Picture a proline in a protein loop, its ring offering a small nonpolar surface between an aspartate and a serine. It belongs to our target, a YdhG-like domain-containing protein from Arthrobacter, and we are going to mutate a nanobody against that protein.

Here is the target: MNEPSPAVDTLLERSDHPLRTTIMFLRTSILALPLPLGEHVKWNAPSYTHEGEDRVTFNLRPVDRVQLVLHRGAAVRDDVGTFVFADPSGLLAPITADRGTVGFTDLDDARAKQERFDALLLAWLQA

And here is the starting nanobody: DVQLVESGGGLVQPGGSLRLSCAASESILPYDVLAWYRQGPGEQRELVAVILFKDRTIYADSVKGRFTISRDNAKNMVYLLMSNLRPEDTAVYYCNRPGRPPWGQGTQVTVSS

Predicted starting complex, target first:
């Protein structure tokens, strides 16, 4: 069972982000995934760990959308040159072989993309 | 590595039906994402259908309403039921866990009168 972090509760409670309701919807979707995740504040945003590594992190700097970064931590990994990920959702905008972003313009957009977002995250977290 | 072996392909007339099977070498976990892809002659491999937890599904627009993905975790099987087949569905079909190599050999589906 994935537990919400009180630190993330506080971060979001104090946030003036115009899309705060969208952020909260996406947070609920992430915590409802049927695999073990940790939630904490990192990089001044909600971040989600799997098997001890940060893998999914909100980027709250854009105010006209909600962005998430899919990654394998801050450090470049030794196997990045051979890492391959086939996005089952079509939502991922790649940056590098093991980094990408996914964005949502509002709550309606997040709801419309929810099934694809779940598929993306489940596949990503198991890669 | 979990190995996924596709079977059930063949020659079928337009409008016909076919069920593809995908056997996994290890247990399929409830949260595994399983998908069918296809690759037609001279084409790139494209996503066809995805199944995820609680048997929630996603389909490519080109097959929506005609194809059904399902799974039987007790038997380590994933299925693709294809109905109302068209010549455009002719391809080698692959079963995979997205983000997890390797690809299998696939199974050929040919829709021709």
């Amino acid at each position: 069972m994935n537990e919400p972090s009180p630190a993330v509760d506080t971060l979001l409670e104090r946030s003036d982000h115009p899309l705060r309701t969208t952020i909260m919807f996406l947070r609920t979707s992430i915590l409802a995934l049927p695999l073990p995740l940790g939630e904490h504040v990192k990089w001044n945003a909600p971040s989600y760990t799997h098997e001890g590594e940060d893998r999914v992190t909100f980027n709250l700097r854009p105010v006209d959308r909600v962005q998430l970064v899919l990654h394998r931590g801050a450090a470049v990994r030794d196997d990045v040159g051979t890492f391959v990920f086939a996005d089952p959702s079509g939502l991922l905008a790649p940056i590098t072989a093991d980094r990408g972003t996914v964005g949502f313009t509002d709550l309606d957009d997040a709801r419309a993309k929810q099934e694809r977002f779940d598929a993306l995250l489940l596949a990503w977290l198991q890669a | 590595d979990v190995q996924l072996v596709e079977s059930g392909g063949g020659l079928v007339q337009p409008g016909g039906s076919l069920r593809l099977s995908c056997a996994a070498s290890e247990s399929i976990l409830p949260y595994d994402v399983l998908a069918w892809y296809r690759q037609g002659p001279g084409e790139q491999r494209e996503l066809v259908a995805v199944i995820l937890f609680k048997d929630r599904t996603i389909y490519a627009d080109s097959v929506k309403g005609r194809f059904t993905i399902s799974r039987d975790n007790a038997k380590n099987m994933v299925y693709l039921l294809m109905s109302n087949l068209r010549p455009e569905d002719t391809a080698v079909y692959y079963c995979n866990r997205p983000g997890r190599p390797p690809w299998g050999q696939g199974t050929q589906v040919t829709v021709s009168s």

Nothing you will see is measured in a lab: every structure and every effect is a computed prediction. We number both chains sequentially, without an antibody numbering scheme. Each mutant is made from, and compared with, the best design so far, which I'll call the parent sequence. At the outset, the nanobody has no reliable placement on the target.

## Mutant 1: position 98

Adding Pro98→Leu to the binder should make binding weaker. This CDR3 mutation trades a rigid ring for a more flexible hydrophobic side chain. Neither version docks convincingly, so we have no contacts to explain the drop.

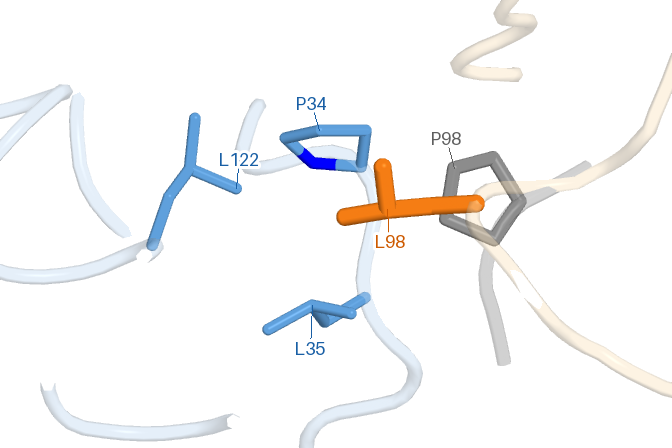
Pro98→Leu near target Pro34, Leu35 and Leu122, with the old binder laid onto the new pose; in close-ups the old side chain is gray, the new one orange and target residues blue. Dashes in these pictures mark polar contacts in a single prediction; the text follows the consensus of the predictions, so the two can differ.

## Mutant 2: position 52

Next comes Leu52→Arg, and the predicted verdict is detrimental. We have put a positive charge where CDR2 had a hydrocarbon. The binder's placement remains uncertain, so I can't point to a cause, and we keep leucine.

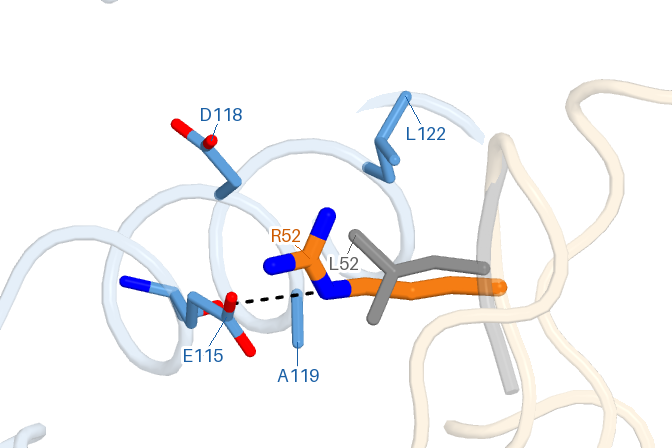
Leu52→Arg near target Glu115, Asp118, Ala119 and Leu122.

## Mutant 3: positions 56 and 99

Following Arg56→Ser + Gly99→Asn, we expect the target to be bound worse than by the parent sequence. CDR2 loses a charge, and CDR3 loses the backbone freedom of glycine. With both changed and no trustworthy pose, we can't divide the blame.

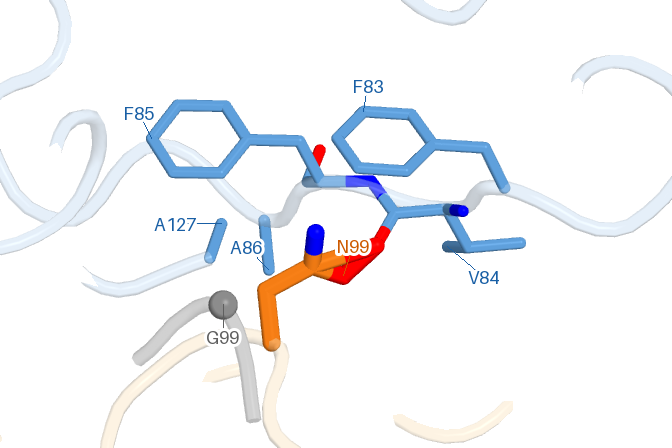
Gly99→Asn near target Val84, Phe85, Ala86 and Ala127.

## Mutant 4: positions 53 and 99

Relative to the parent sequence, Phe53→Leu + Gly99→Met is predicted to bind worse. An aromatic ring leaves CDR2 while a long side chain enters CDR3. Again there is no dependable interface to read, and the starting sequence stays.

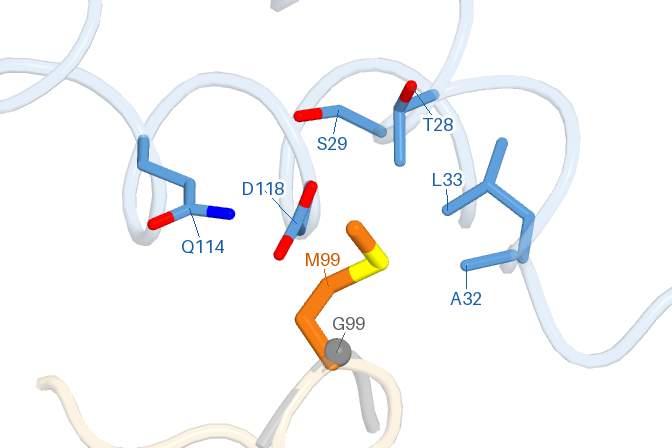
Gly99→Met near target Ala32, Leu33, Gln114 and Asp118, with the old binder laid onto the new pose.

## Mutant 5: position 52

Adding Leu52→Met should make binding tighter. Now the nanobody settles into a definite pose, with Met52 lying against the target's Glu115, Asp118, Ala119 and Leu122, along one face of a helix.

Why methionine? It is longer and more pliable than leucine, so it may reach the nonpolar parts of those residues more easily. Arginine is long too, but its charged tip may sit poorly over the alanine and leucine. Met52 goes into the parent sequence.

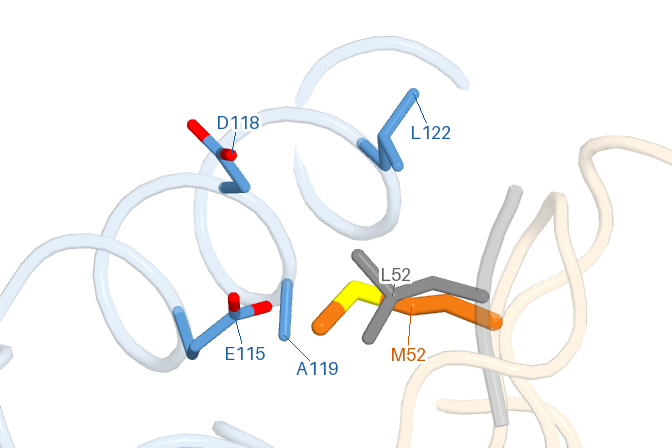
Leu52→Met with target Glu115, Asp118, Ala119 and Leu122.

## Mutant 6: position 32

For Asp32→Thr, the computed verdict is detrimental. In CDR1, Asp32 only grazes the target's Gln126, yet with threonine the pose becomes uncertain. So faint a contact hardly explains that. Perhaps the aspartate helps shape its own loop.

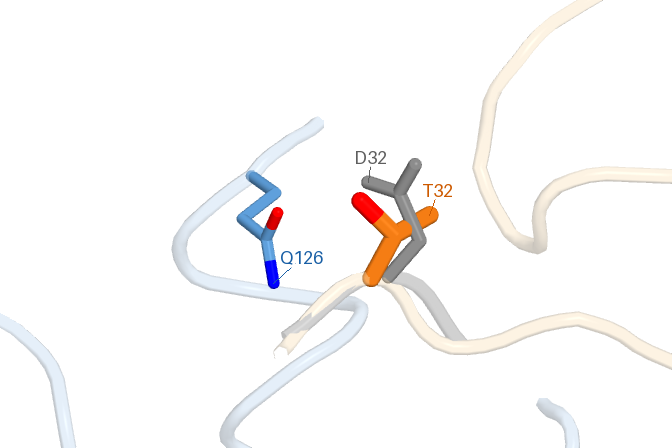
Asp32→Thr beside target Gln126.

## Mutant 7: position 33

Following Val33→Met, the target should be bound far worse than by the parent sequence. Val33 of CDR1 nestles among the target's Leu122, Ala123 and Pro88, the proline we began with. A compact hydrophobic side chain suits that meeting of loop and helix. Methionine leaves no reliable pose, presumably because it is too long for the space.

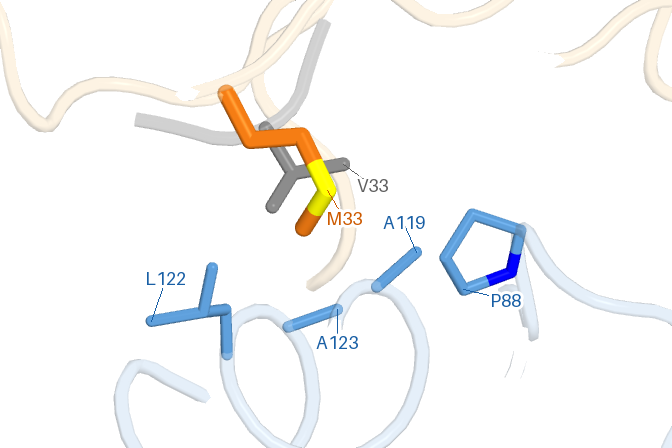
Val33→Met with target Pro88, Ala119, Leu122 and Ala123.

## Mutant 8: positions 50 and 58

Relative to the parent sequence, Val50→Asn + Ile58→Arg is predicted to bind far worse. In CDR2, Val50 rests on target Pro88, and Ile58 leans on Glu115 and Arg116. The mutant no longer docks convincingly. A polar amide against a proline ring could be responsible, as could a positive charge beside Arg116; this pair can't tell us which.

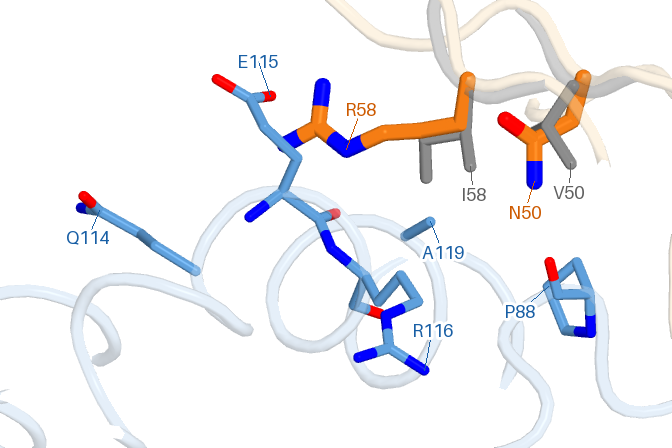
Val50→Asn + Ile58→Arg near target Pro88, Glu115 and Arg116, with the mutant laid onto the earlier design's pose.

## Mutant 9: positions 32 and 56

Adding Asp32→Ala + Arg56→His should make binding much weaker. The binder's Arg56 forms salt bridges with target Glu115 and Asp118, and also lies against Asp118. Histidine is shorter and mostly neutral, and the pose dissolves. It is tempting to blame the salt bridges, but remember that changing Asp32 alone also unsettled the complex.

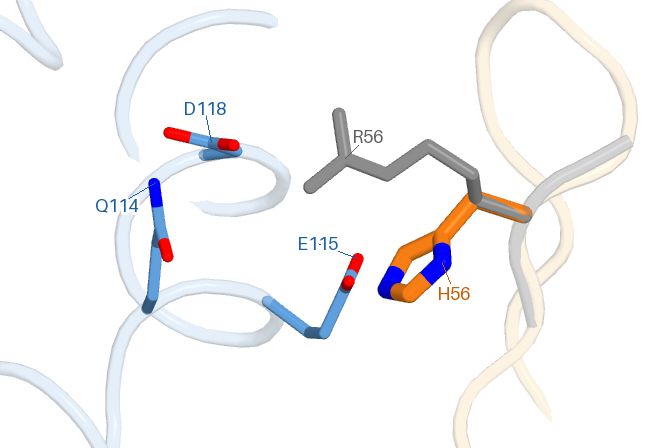
Arg56→His near target Gln114, Glu115 and Asp118, with the mutant laid onto the earlier design's pose.

## Mutant 10: position 98

Now Pro98→Asn, where the predicted verdict is strongly beneficial. The binder's proline sat against target Pro88. Asparagine instead lies against Gln126 and hydrogen bonds to it, amide to amide.

Look at the rest of CDR3. Gly99 gains a backbone-to-backbone hydrogen bond with target Ala86, and Arg100 comes to rest on Ala127, although Met52, over in CDR2, lets go of Leu122. My reading is that asparagine both frees the loop and supplies a polar partner, which leucine could not do in the starting design. We carry Asn98 forward.

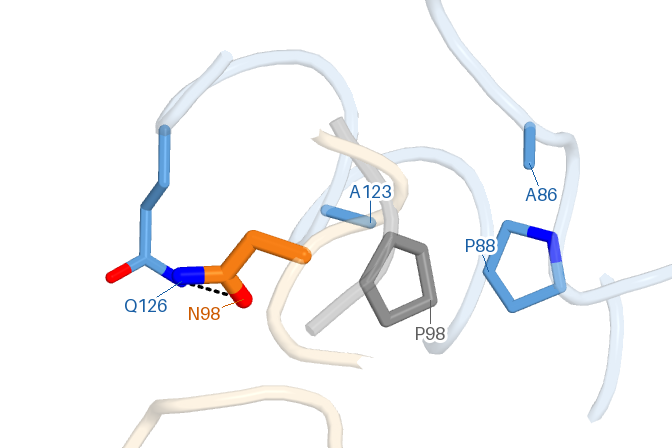
Pro98→Asn with target Ala86, Pro88, Ala123 and Gln126.

## Mutant 11: position 58

Following Ile58→Asp, we expect the target to be bound far worse than by the parent sequence. The aspartate does make a salt bridge with target Arg116, and the binder's Arg56 gains contact with Glu115. But isoleucine's packing against Glu115 and Arg116 is gone, and Val50 lifts off Pro88. Apparently a salt bridge doesn't repay that lost packing, especially with the new negative charge near Glu115.

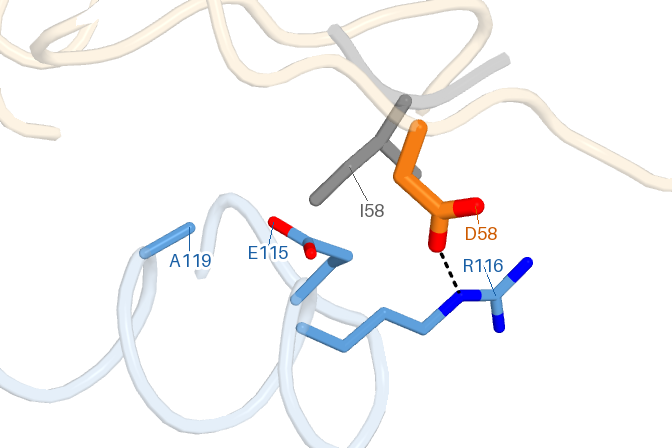
Ile58→Asp with target Glu115, Arg116 and Ala119.

## Mutant 12: positions 58 and 99

Relative to the parent sequence, Ile58→Met + Gly99→His is predicted to bind far worse. With no credible pose, we can no longer count on the packing against target Glu115 and Arg116, or the backbone bond to Ala86. Histidine may crowd a spot where the chains come very close, but the methionine could contribute too.

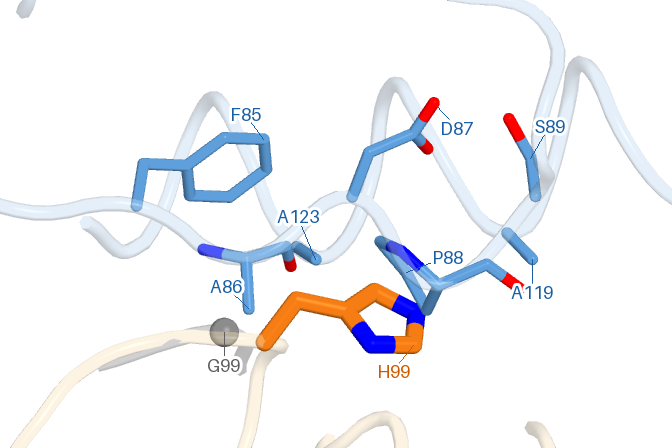
Gly99→His near target Phe85, Ala86, Asp87 and Pro88, with the mutant laid onto the earlier design's pose.

## Mutant 13: position 99

Adding Gly99→Ala should make binding much weaker. Yet the backbone bond to target Ala86 survives, the alanine touches Phe85, Ala86 and Pro88, and the binder's Tyr37 gains a hydrogen bond to the Ala86 backbone.

So the contacts don't explain the loss. Perhaps even a methyl group is cramped here, or the loop needs a shape that comes easily only to glycine. Either would fit the earlier mutants carrying asparagine, methionine or histidine at this position.

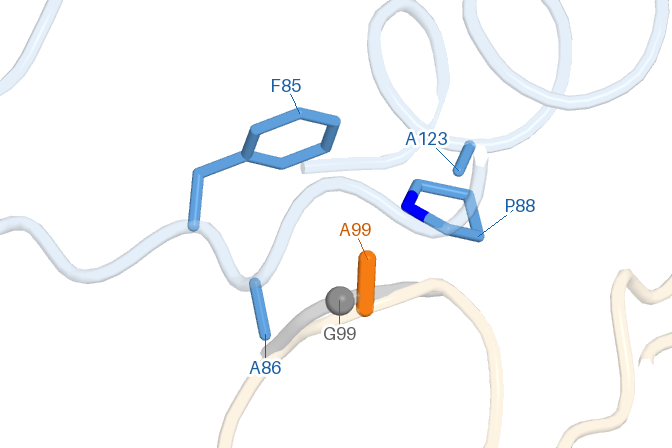
Gly99→Ala with target Phe85, Ala86, Pro88 and Ala123.

## Mutant 14: positions 31 and 52

For Tyr31→Ser + Met52→Phe, the computed verdict is beneficial. In CDR1, Tyr31 lay across target Pro34, Leu35 and Gln126. Serine gives up that packing, keeps the hydrogen bond from its backbone to Gln126, and adds a side-chain bond to the same residue.

Phe52 covers Glu115, Asp118 and Ala119 just as methionine did, but with a broad, rigid ring. Either the extra polar bond or a snugger fit might account for the gain. Both mutations join the parent sequence.

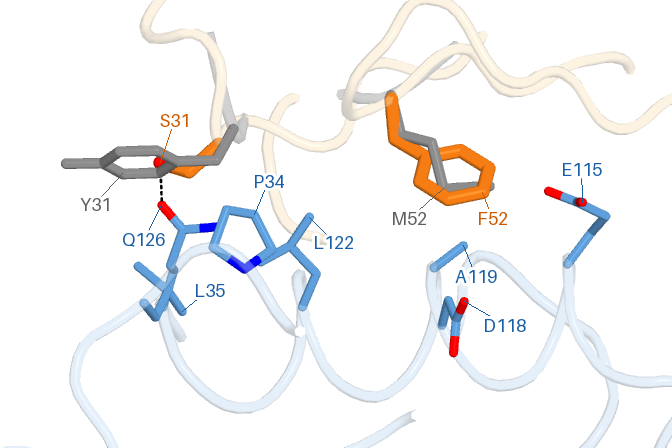
Tyr31→Ser + Met52→Phe with target Pro34, Leu35, Glu115, Asp118, Ala119 and Gln126.

## Mutant 15: position 100

Following Arg100→Asn, the target should be bound far worse than by the parent sequence. Arg100 of CDR3 rests on Ala127, the last residue of the target chain, and with asparagine the pose is no longer dependable. The shorter side chain may not reach, and the lost charge may matter, though we see no salt bridge to support that.

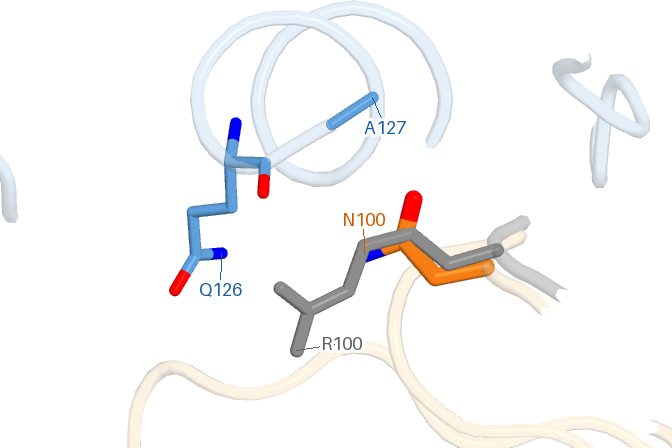
Arg100→Asn near target Gln126 and Ala127, with the mutant laid onto the earlier design's pose.

## Mutant 16: positions 56 and 58

Relative to the parent sequence, Arg56→Asn + Ile58→Tyr is predicted to bind about the same. Asn56 merely brushes target Glu115, so the salt bridges are gone. Meanwhile Tyr58 lies against Arg116 and Ala119 and hydrogen bonds to the Pro88 backbone, and the binder's Asn98 picks up Ala123.

Gains may be offsetting losses, though neither mutation appears alone. Those salt bridges seem dispensable in this combination, but the parent sequence stays as it is.

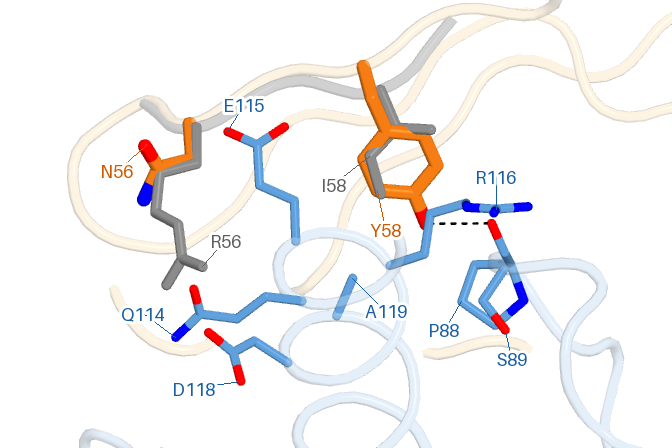
Arg56→Asn + Ile58→Tyr with target Pro88, Glu115, Arg116, Asp118 and Ala119.

## Mutant 17: position 52

Adding Phe52→Ile should make binding weaker. Isoleucine holds on to target Ala119 and touches Leu122, but loses Glu115 and Asp118. It is short and branched, like the original leucine, and I infer that this stretch of helix prefers an uncharged side chain with more reach. We keep phenylalanine.

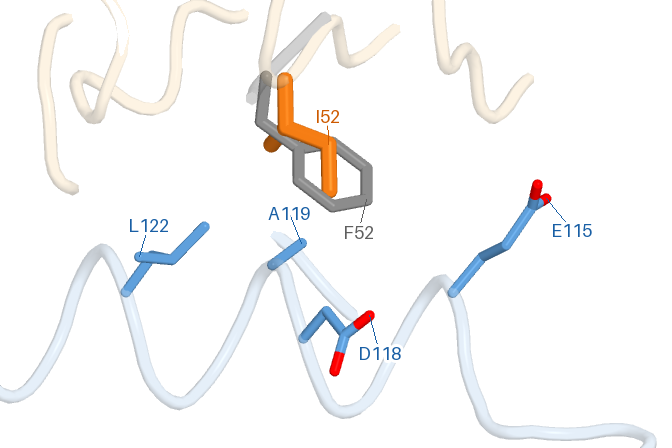
Phe52→Ile with target Glu115, Asp118, Ala119 and Leu122.

## What this target wants

Our best design is mutant 14, which differs from the start by Tyr31→Ser + Leu52→Phe + Pro98→Asn. It has a confidently modelled interface and is predicted to bind far better than the starting nanobody.

Here is its sequence: DVQLVESGGGLVQPGGSLRLSCAASESILPSDVLAWYRQGPGEQRELVAVIFFKDRTIYADSVKGRFTISRDNAKNMVYLLMSNLRPEDTAVYYCNRNGRPPWGQGTQVTVSS

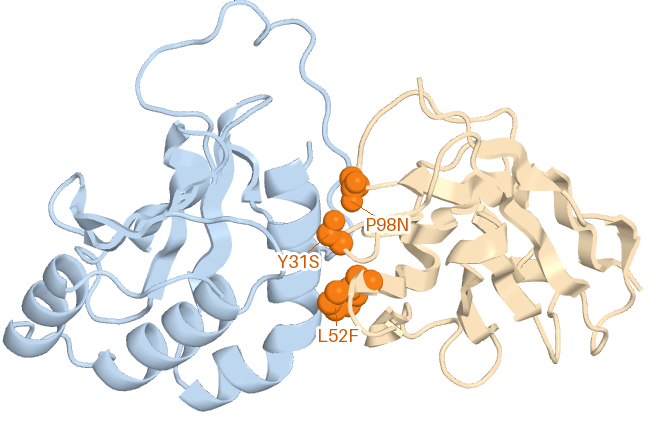
The whole final complex, with the target pale blue, the binder pale orange and side chains that differ from the start as orange spheres.

So what do the predictions favor? Around target Pro88, they favor compact hydrophobic side chains: the binder's Val33 and Val50, joined by framework Leu47. Along the helix, they favor phenylalanine or methionine at binder position 52, with isoleucine at 58 and Arg56 facing the acidic Glu115 and Asp118. Tyr58 with Asn56 is a comparable alternative.

At target Gln126, they favor small hydrogen-bonding partners, Asn98 most clearly and Ser31 as introduced alongside Phe52. In CDR3, they favor Gly99, whose backbone pairs with target Ala86, and Arg100 against Ala127. The binder's Phe53, Pro101 and Trp103 complete the interface on target Pro34, Val84 and Ala86 respectively, though none is tested alone.

And the predictions warn against extra length at binder position 33, arginine or short branched side chains at 52, aspartate at 58, any side chain at 99, and replacing Asp32 or Arg100. Above all, they favor fit over added contacts: a new salt bridge or hydrogen bond can appear in a design that is predicted to bind much worse.